Mutations in a nanobody against a DUF1659 domain-containing protein

The target is a DUF1659 domain-containing protein from Companilactobacillus.

Target sequence: MDWEKTSINLTMTNDKYAKGKMVRSFNNIVANPTKEQIDLLVEGLIMLSDGDAFLKAEIIKHDAMVTE

Starting nanobody, numbered sequentially along the chain: EVKLVESGGGLVQPGGSLRLSCAASGRTISTRAIGWYRQTPGKQRDLVAGIFSNDRTSYGDSVKGRFTISRDNTKNTVYLQMNSLKPEDTAVYYCAAPLYDYSTGLLRPYWGQGTQVTVSS

Predicted complex (target, then binder):
């Protein structure tokens, strides 16, 4: 199994969103994001938004099995 | 439980300087992201300057080179040094920190009450 790509989904909450939540997705990130790297991203999203809170991050890794 | 208090605002002439303070009690902000925002009546709050948990800083274009964000971990306080002030800098200035809210499970901004800055001749 070889790493192919990593994505992250960040769930933000705010009363202005239709269901109170919005998911921001970032594809093609580093293979193994650290907690510090994710914390910096979340800090930025909160600071750039009008009152968003952060609920959770979901990291999705895609591994490939290469056959010849 | 956590309280943020801004201070240091006031009336100043164009070209003058002010230093704003954002003091926290109840929880440490020394390793946290802090943003300074400003708001004029009838408008949304604008992010003016930020300091991230890794101490990197960012500034809005209109204040870059004039404002400096910094912190003093020993005083649990973040500062905004404002130089070369212009009338368009007149606003209420707020600090905010994204902190974990244990009652909701959310990392959310906690706001101070604001401090007025007025730049006029």

Every structure and every change in binding described here is computed rather than measured.

How does A33R+S53Y affect the binder's recognition of the target? Predicted recognition suffers badly. In the starting binder, A33 in CDR1 rests against the target's helical E43, and S53 in CDR2 hydrogen bonds to it through both backbone and side chain. The variant cannot be placed reliably. Two bulky replacements may crowd this spot, though their effects cannot be separated. The starting design remains the template, the best design so far and the basis of the next variant.

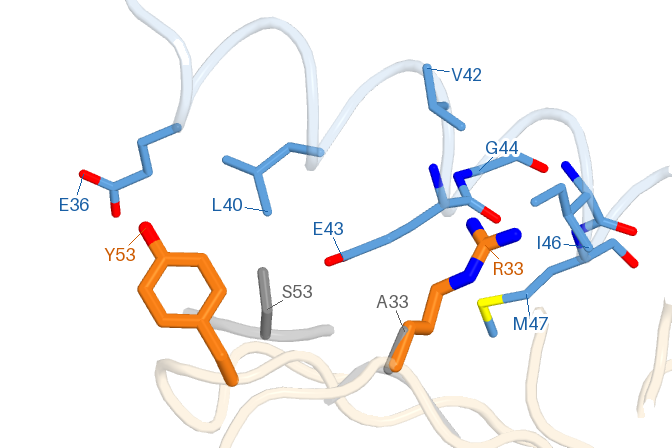
A33R+S53Y laid onto the starting pose near target L40, E43 and M47, with old side chains in gray, new ones in orange and target residues in blue. Each close-up shows one of several predicted models, with close polar atoms joined by dashes; some don't hold up in repeat predictions, and the text doesn't count them.

Relative to the template, is the L107I variant a tighter or a looser binder? Neither, as predicted affinity is about the same. In CDR3, L107 lies against target I46 and F54 and forms a backbone hydrogen bond with F54, a strand residue. Isoleucine, equally large and hydrophobic, preserves all of this. The template keeps leucine.

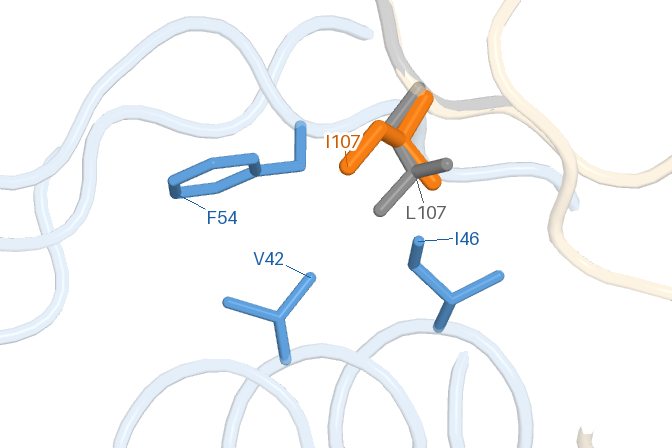
L107I beside target V42, I46 and F54.

If R108M goes into the binder, is the complex more or less stable? Less stable, by prediction. R108 in CDR3 leans on target A53, while the methionine variant has no dependable pose. Methionine could in principle cover an alanine too, so this contact does not explain the loss. Arginine stays.

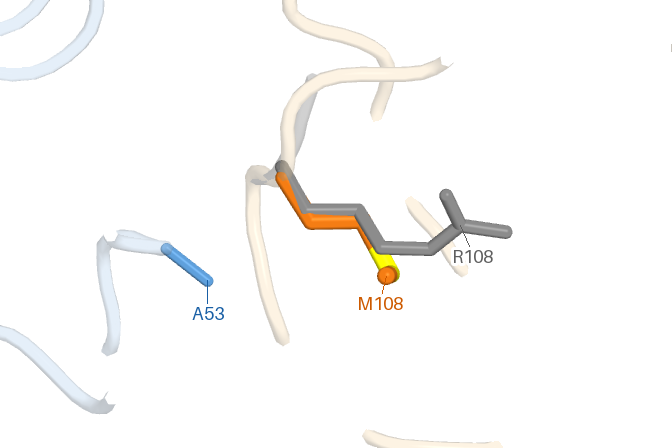
R108M beside target A53.

Does I34V+P109L leave affinity unchanged? No, predicted affinity increases. Binder residue 34 in CDR1 only grazes target M47 before and after. In CDR3, P109 touches target I46 and G51, whereas leucine meets I46 and M47. Better coverage of these hydrophobic helix residues may help, but neither mutation is tested alone here. This variant becomes the template.

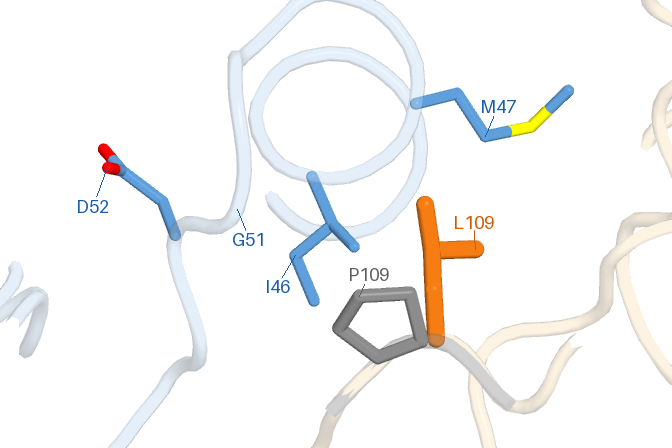
P109L among target I46, M47, G51 and D52.

What does F52D do to recognition of the target? It is predicted to suffer greatly. The ring of F52 in CDR2 covers target E43 and M47, and with aspartate no reliable pose emerges. The mutation probably strips hydrophobic cover from the methionine while bringing a negative charge near the glutamate. Phenylalanine is retained.

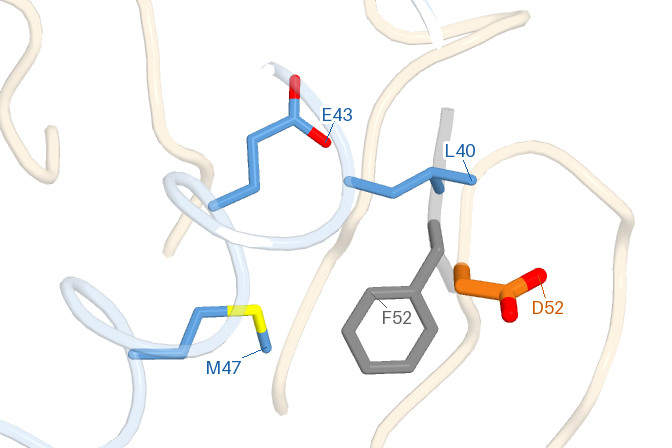
F52D facing target L40, E43 and M47.

Does the S53V+G105A variant bind more tightly or more loosely than the template? More loosely, in the prediction. Binder V53 touches target L40 but loses the serine's hydrogen bonds to target E43. Binder F52 also shifts from that glutamate to the leucine, while binder R32 gains a salt bridge and A33 a backbone hydrogen bond to the glutamate, apparently without compensating. CDR3 residue 105 only brushes target F54 and L55 either way, though it may still share in the loss. Neither mutation is kept.

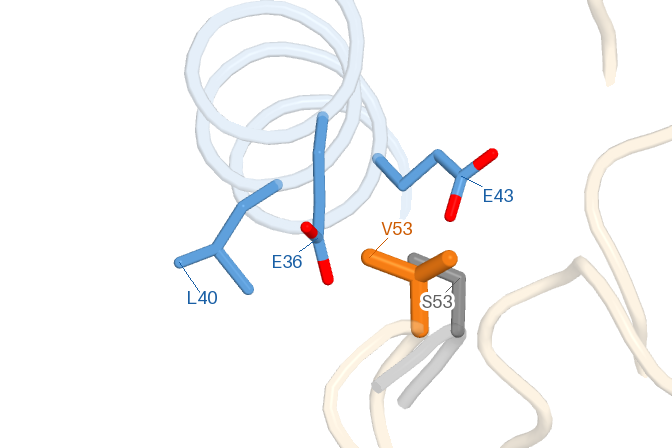
S53V near target E36, L40 and E43.

Would P98Q+L109P make the complex more or less stable? The modelled complex is more stable. In CDR3, P98 touches only target I46. Glutamine keeps that contact, lies along target E43 and hydrogen bonds to its backbone, a plausible source of the gain, although the pair does not isolate it. The restored binder P109 trades target M47 for G51, while the binder's framework Y37 gains packing against target M47 and its F52 against target L40. The new template is the starting design with I34V+P98Q.

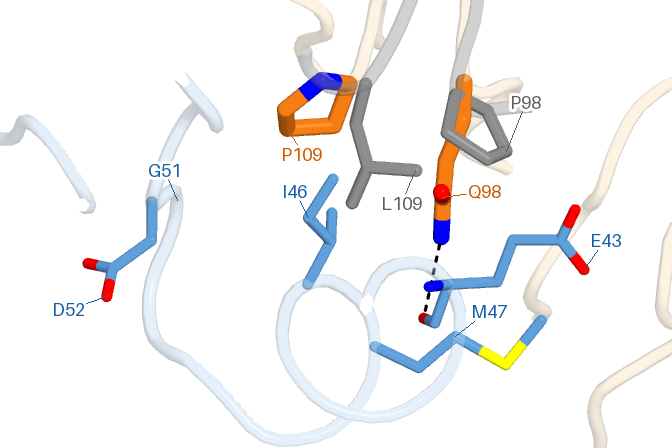
P98Q+L109P with target E43, I46, M47, G51 and D52.

Is affinity unchanged by Q98L? No, computed affinity drops. Leucine still meets target E43 and I46 but has no amide to hydrogen bond with the helix backbone. Binder Y37 and P109 also lose their packing against target M47 and G51, respectively. Hydrophobic bulk seems an incomplete substitute for glutamine, which stays.

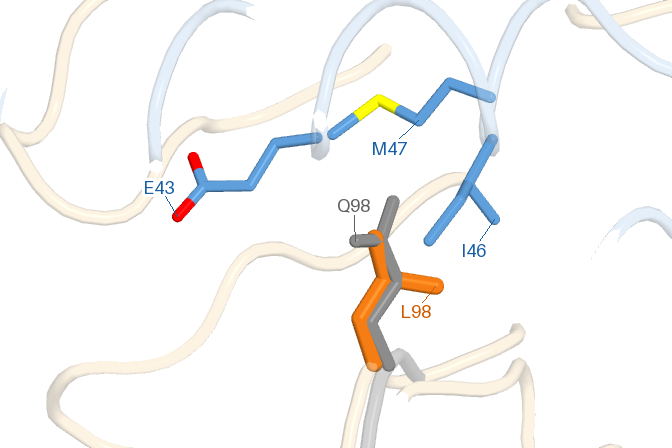
Q98L against target E43, I46 and M47.

How well does the binder recognise the target with Q98K+R108E? Far less well, according to the prediction. These mutations replace the glutamine bonded to target E43 and the arginine resting on target A53, and the resulting pose is uncertain. Lysine may fit the glutamine's site poorly, or glutamate may be repelled by nearby target D52, but both ideas are conjecture. The template is unchanged.

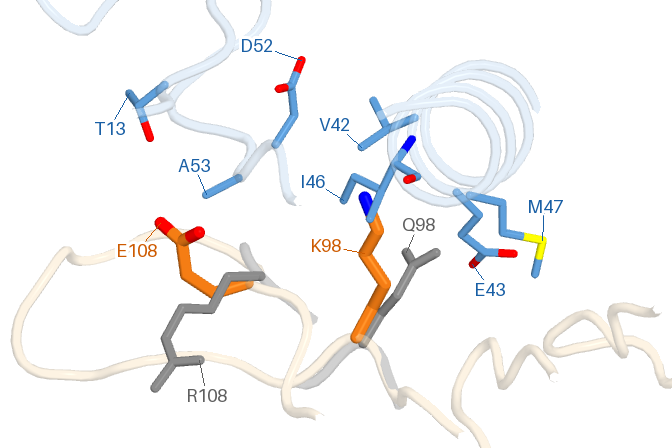
Q98K+R108E laid onto the template's pose near target E43, I46, D52 and A53.

Is the L106W variant a tighter or a looser binder than the template? It is predicted to be looser. L106 in CDR3 sits on the target's strand residues A53 and L55. Tryptophan keeps both and reaches target T13, but binder Y37 loses its packing against target M47. The larger ring may shift the binder at the expense of its fit on the helix. Leucine stays.

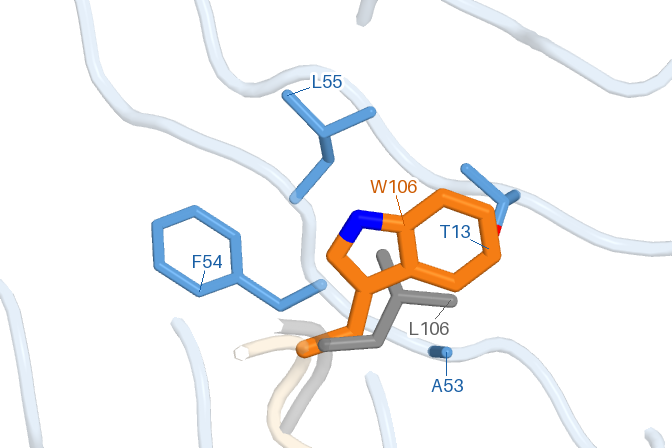
L106W over target T13, A53, F54 and L55.

With A33M+F52M in the binder, does the complex gain or lose stability? It is expected to lose a great deal. Binder M33 adds target M47 to the alanine's contact with target E43. Binder M52 retains those two partners but lets go of target L40, as does binder N54. CDR2 appears to lose its hold on that end of the helix, and either mutation could be responsible. Both are dropped.

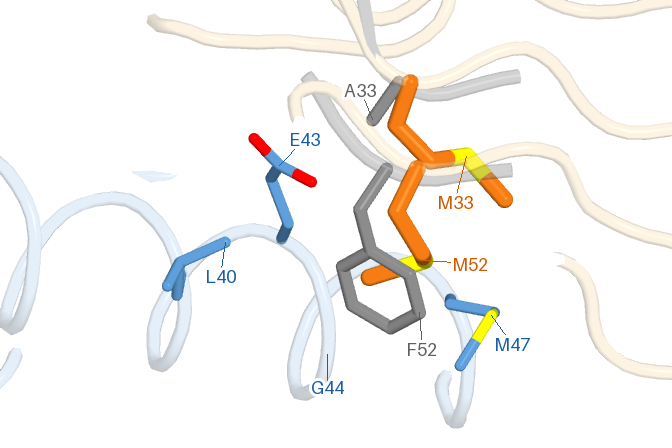
A33M+F52M along target L40, E43, G44 and M47.

Does Q98P leave affinity as it is? No, predicted affinity falls sharply. Proline retains contact with target I46 but gives up both the packing against target E43 and the hydrogen bond to its backbone. This single mutation isolates the value of binder Q98, which is kept. The milder loss with leucine, which preserves the packing, suggests that both interactions contribute.

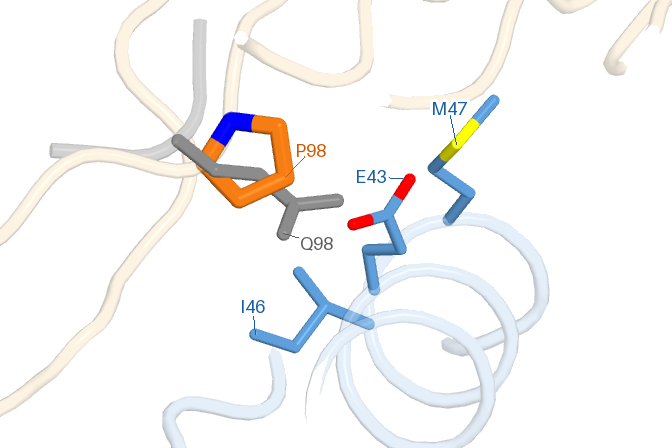
Q98P beside target E43, I46 and M47.

What is the effect of A33L+N54S on recognition? Modelled recognition is much poorer. In the template, binder A33 touches target E43 and CDR2's N54 touches target L40, but the variant's contacts cannot be trusted. Crowding at binder position 33 would fit the results with arginine and methionine too, although each comes with a second mutation. The template stands.

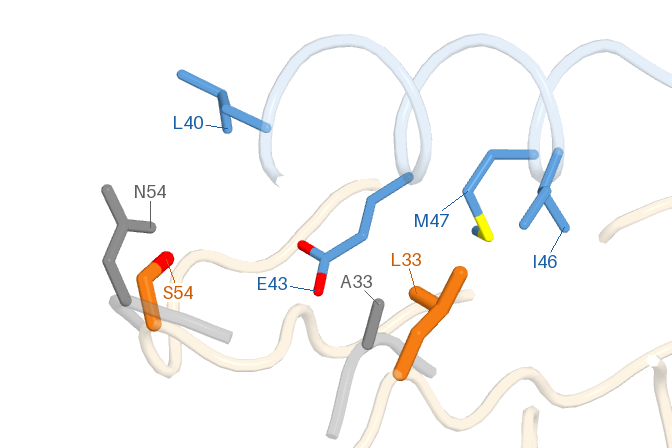
A33L+N54S near target L40, E43, I46 and M47.

Compared with the template, is binding by S53V+Q98I tighter or looser? Much looser, as computed. Binder V53 lies against target L40 and E43 and keeps its backbone hydrogen bond, while binder I98 touches target E43, I46 and M47. Neither new side chain can hydrogen bond, and binder Y37 and P109 lose packing as they do with Q98L. Binder R32 gains salt bridges to target D39 and E43 but approaches the positive target K35. These additions seem unable to replace what is lost, and the variant is set aside.

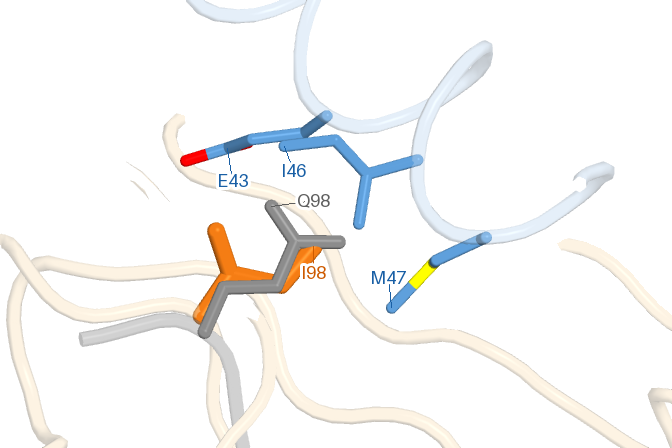
Q98I against target E43, I46 and M47.

If the binder carries F52M+R108Y, is the complex more or less stable? The prediction is less stable. Binder M52 reaches target L40, E43 and M47 just as phenylalanine does, and binder Y108 still touches target A53. The unchanged partners offer no explanation, although a flexible methionine may fit the helix less snugly than a flat ring. Neither mutation is carried forward.

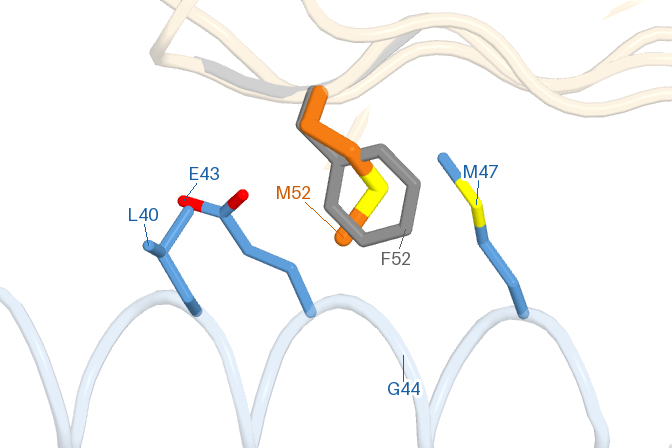
F52M facing target L40, E43, G44 and M47.

Does affinity stay the same with S58I? No, predicted affinity rises. S58 in CDR2 has no lasting contact with the target, whereas isoleucine just reaches target M47. It may extend the hydrophobic surface around that methionine, though so light a touch is only a partial explanation. S58I joins the template.

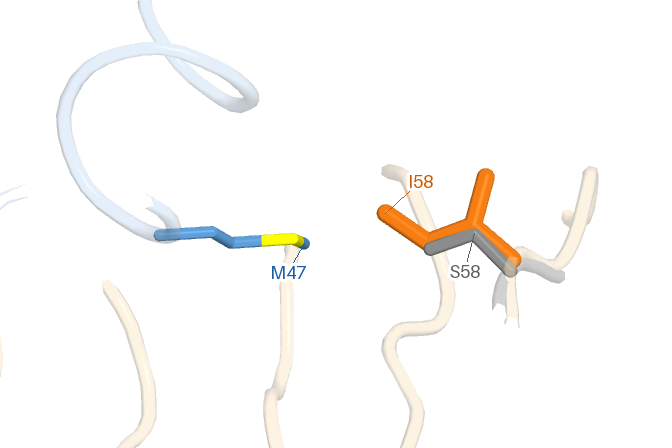
S58I near target M47.

How does recognition respond to S53K+L107V? It looks essentially the same in the prediction. Binder K53 loses the serine's side-chain hydrogen bond to target E43 but keeps the backbone one. It also lies along target L40 and E43 and forms a salt bridge with target D39, while nearing the like charge of target K35. Binder V107 keeps its packing and backbone bond with target F54 but no longer reaches target I46. Gains and losses may cancel, and the template is retained.

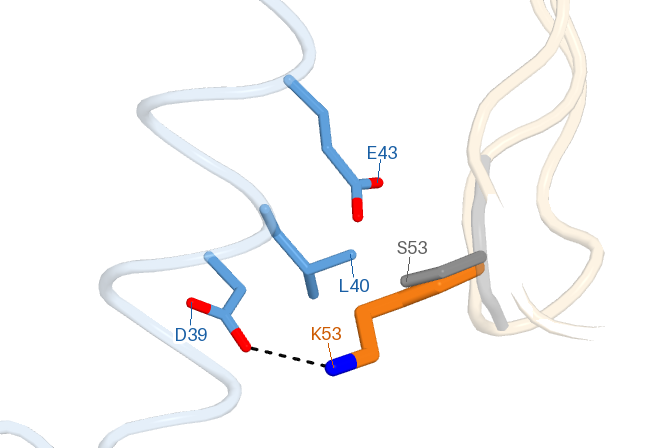
S53K beside target D39, L40 and E43.

The best design overall is the starting nanobody with I34V+S58I+P98Q. It is predicted to bind far better than the start, and its interface is modelled with confidence.

Final sequence: EVKLVESGGGLVQPGGSLRLSCAASGRTISTRAVGWYRQTPGKQRDLVAGIFSNDRTIYGDSVKGRFTISRDNTKNTVYLQMNSLKPEDTAVYYCAAQLYDYSTGLLRPYWGQGTQVTVSS

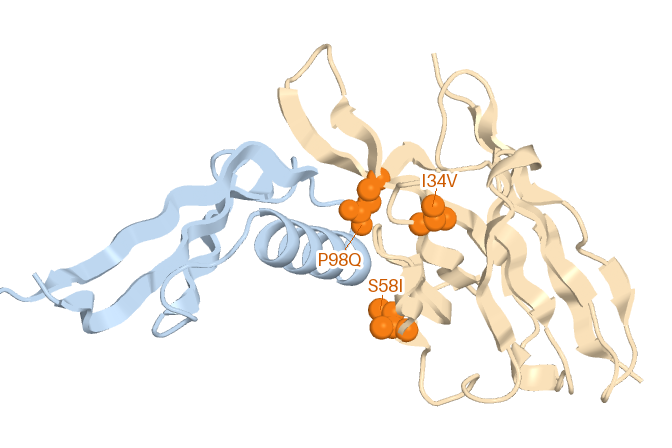
The whole final complex, with the target in pale blue, the binder in pale orange and the side chains of I34V+S58I+P98Q as orange spheres.

The predictions favor a binder that covers the target helix at L40, I46 and M47 while hydrogen bonding to target E43. The clearest preferences in the binder are glutamine at 98, which combines packing with a bond to the helix backbone, and phenylalanine at 52, which spans the helix surface. Binder Y37 and L47 meet target M47, and a hydrophobic isoleucine nearby at binder position 58 is preferred to serine. Serine suits binder position 53, although lysine is tolerated alongside L107V.

Along the target strand from A53 to L55, the predictions favor binder leucine at 106, leucine or isoleucine at 107 with its backbone hydrogen bond intact, and arginine at 108. They argue against aspartate at binder position 52, proline or leucine at 98, tryptophan at 106 and methionine at 108. On the weaker evidence of paired mutations, they also disfavor bulky side chains at binder position 33 and valine at 53.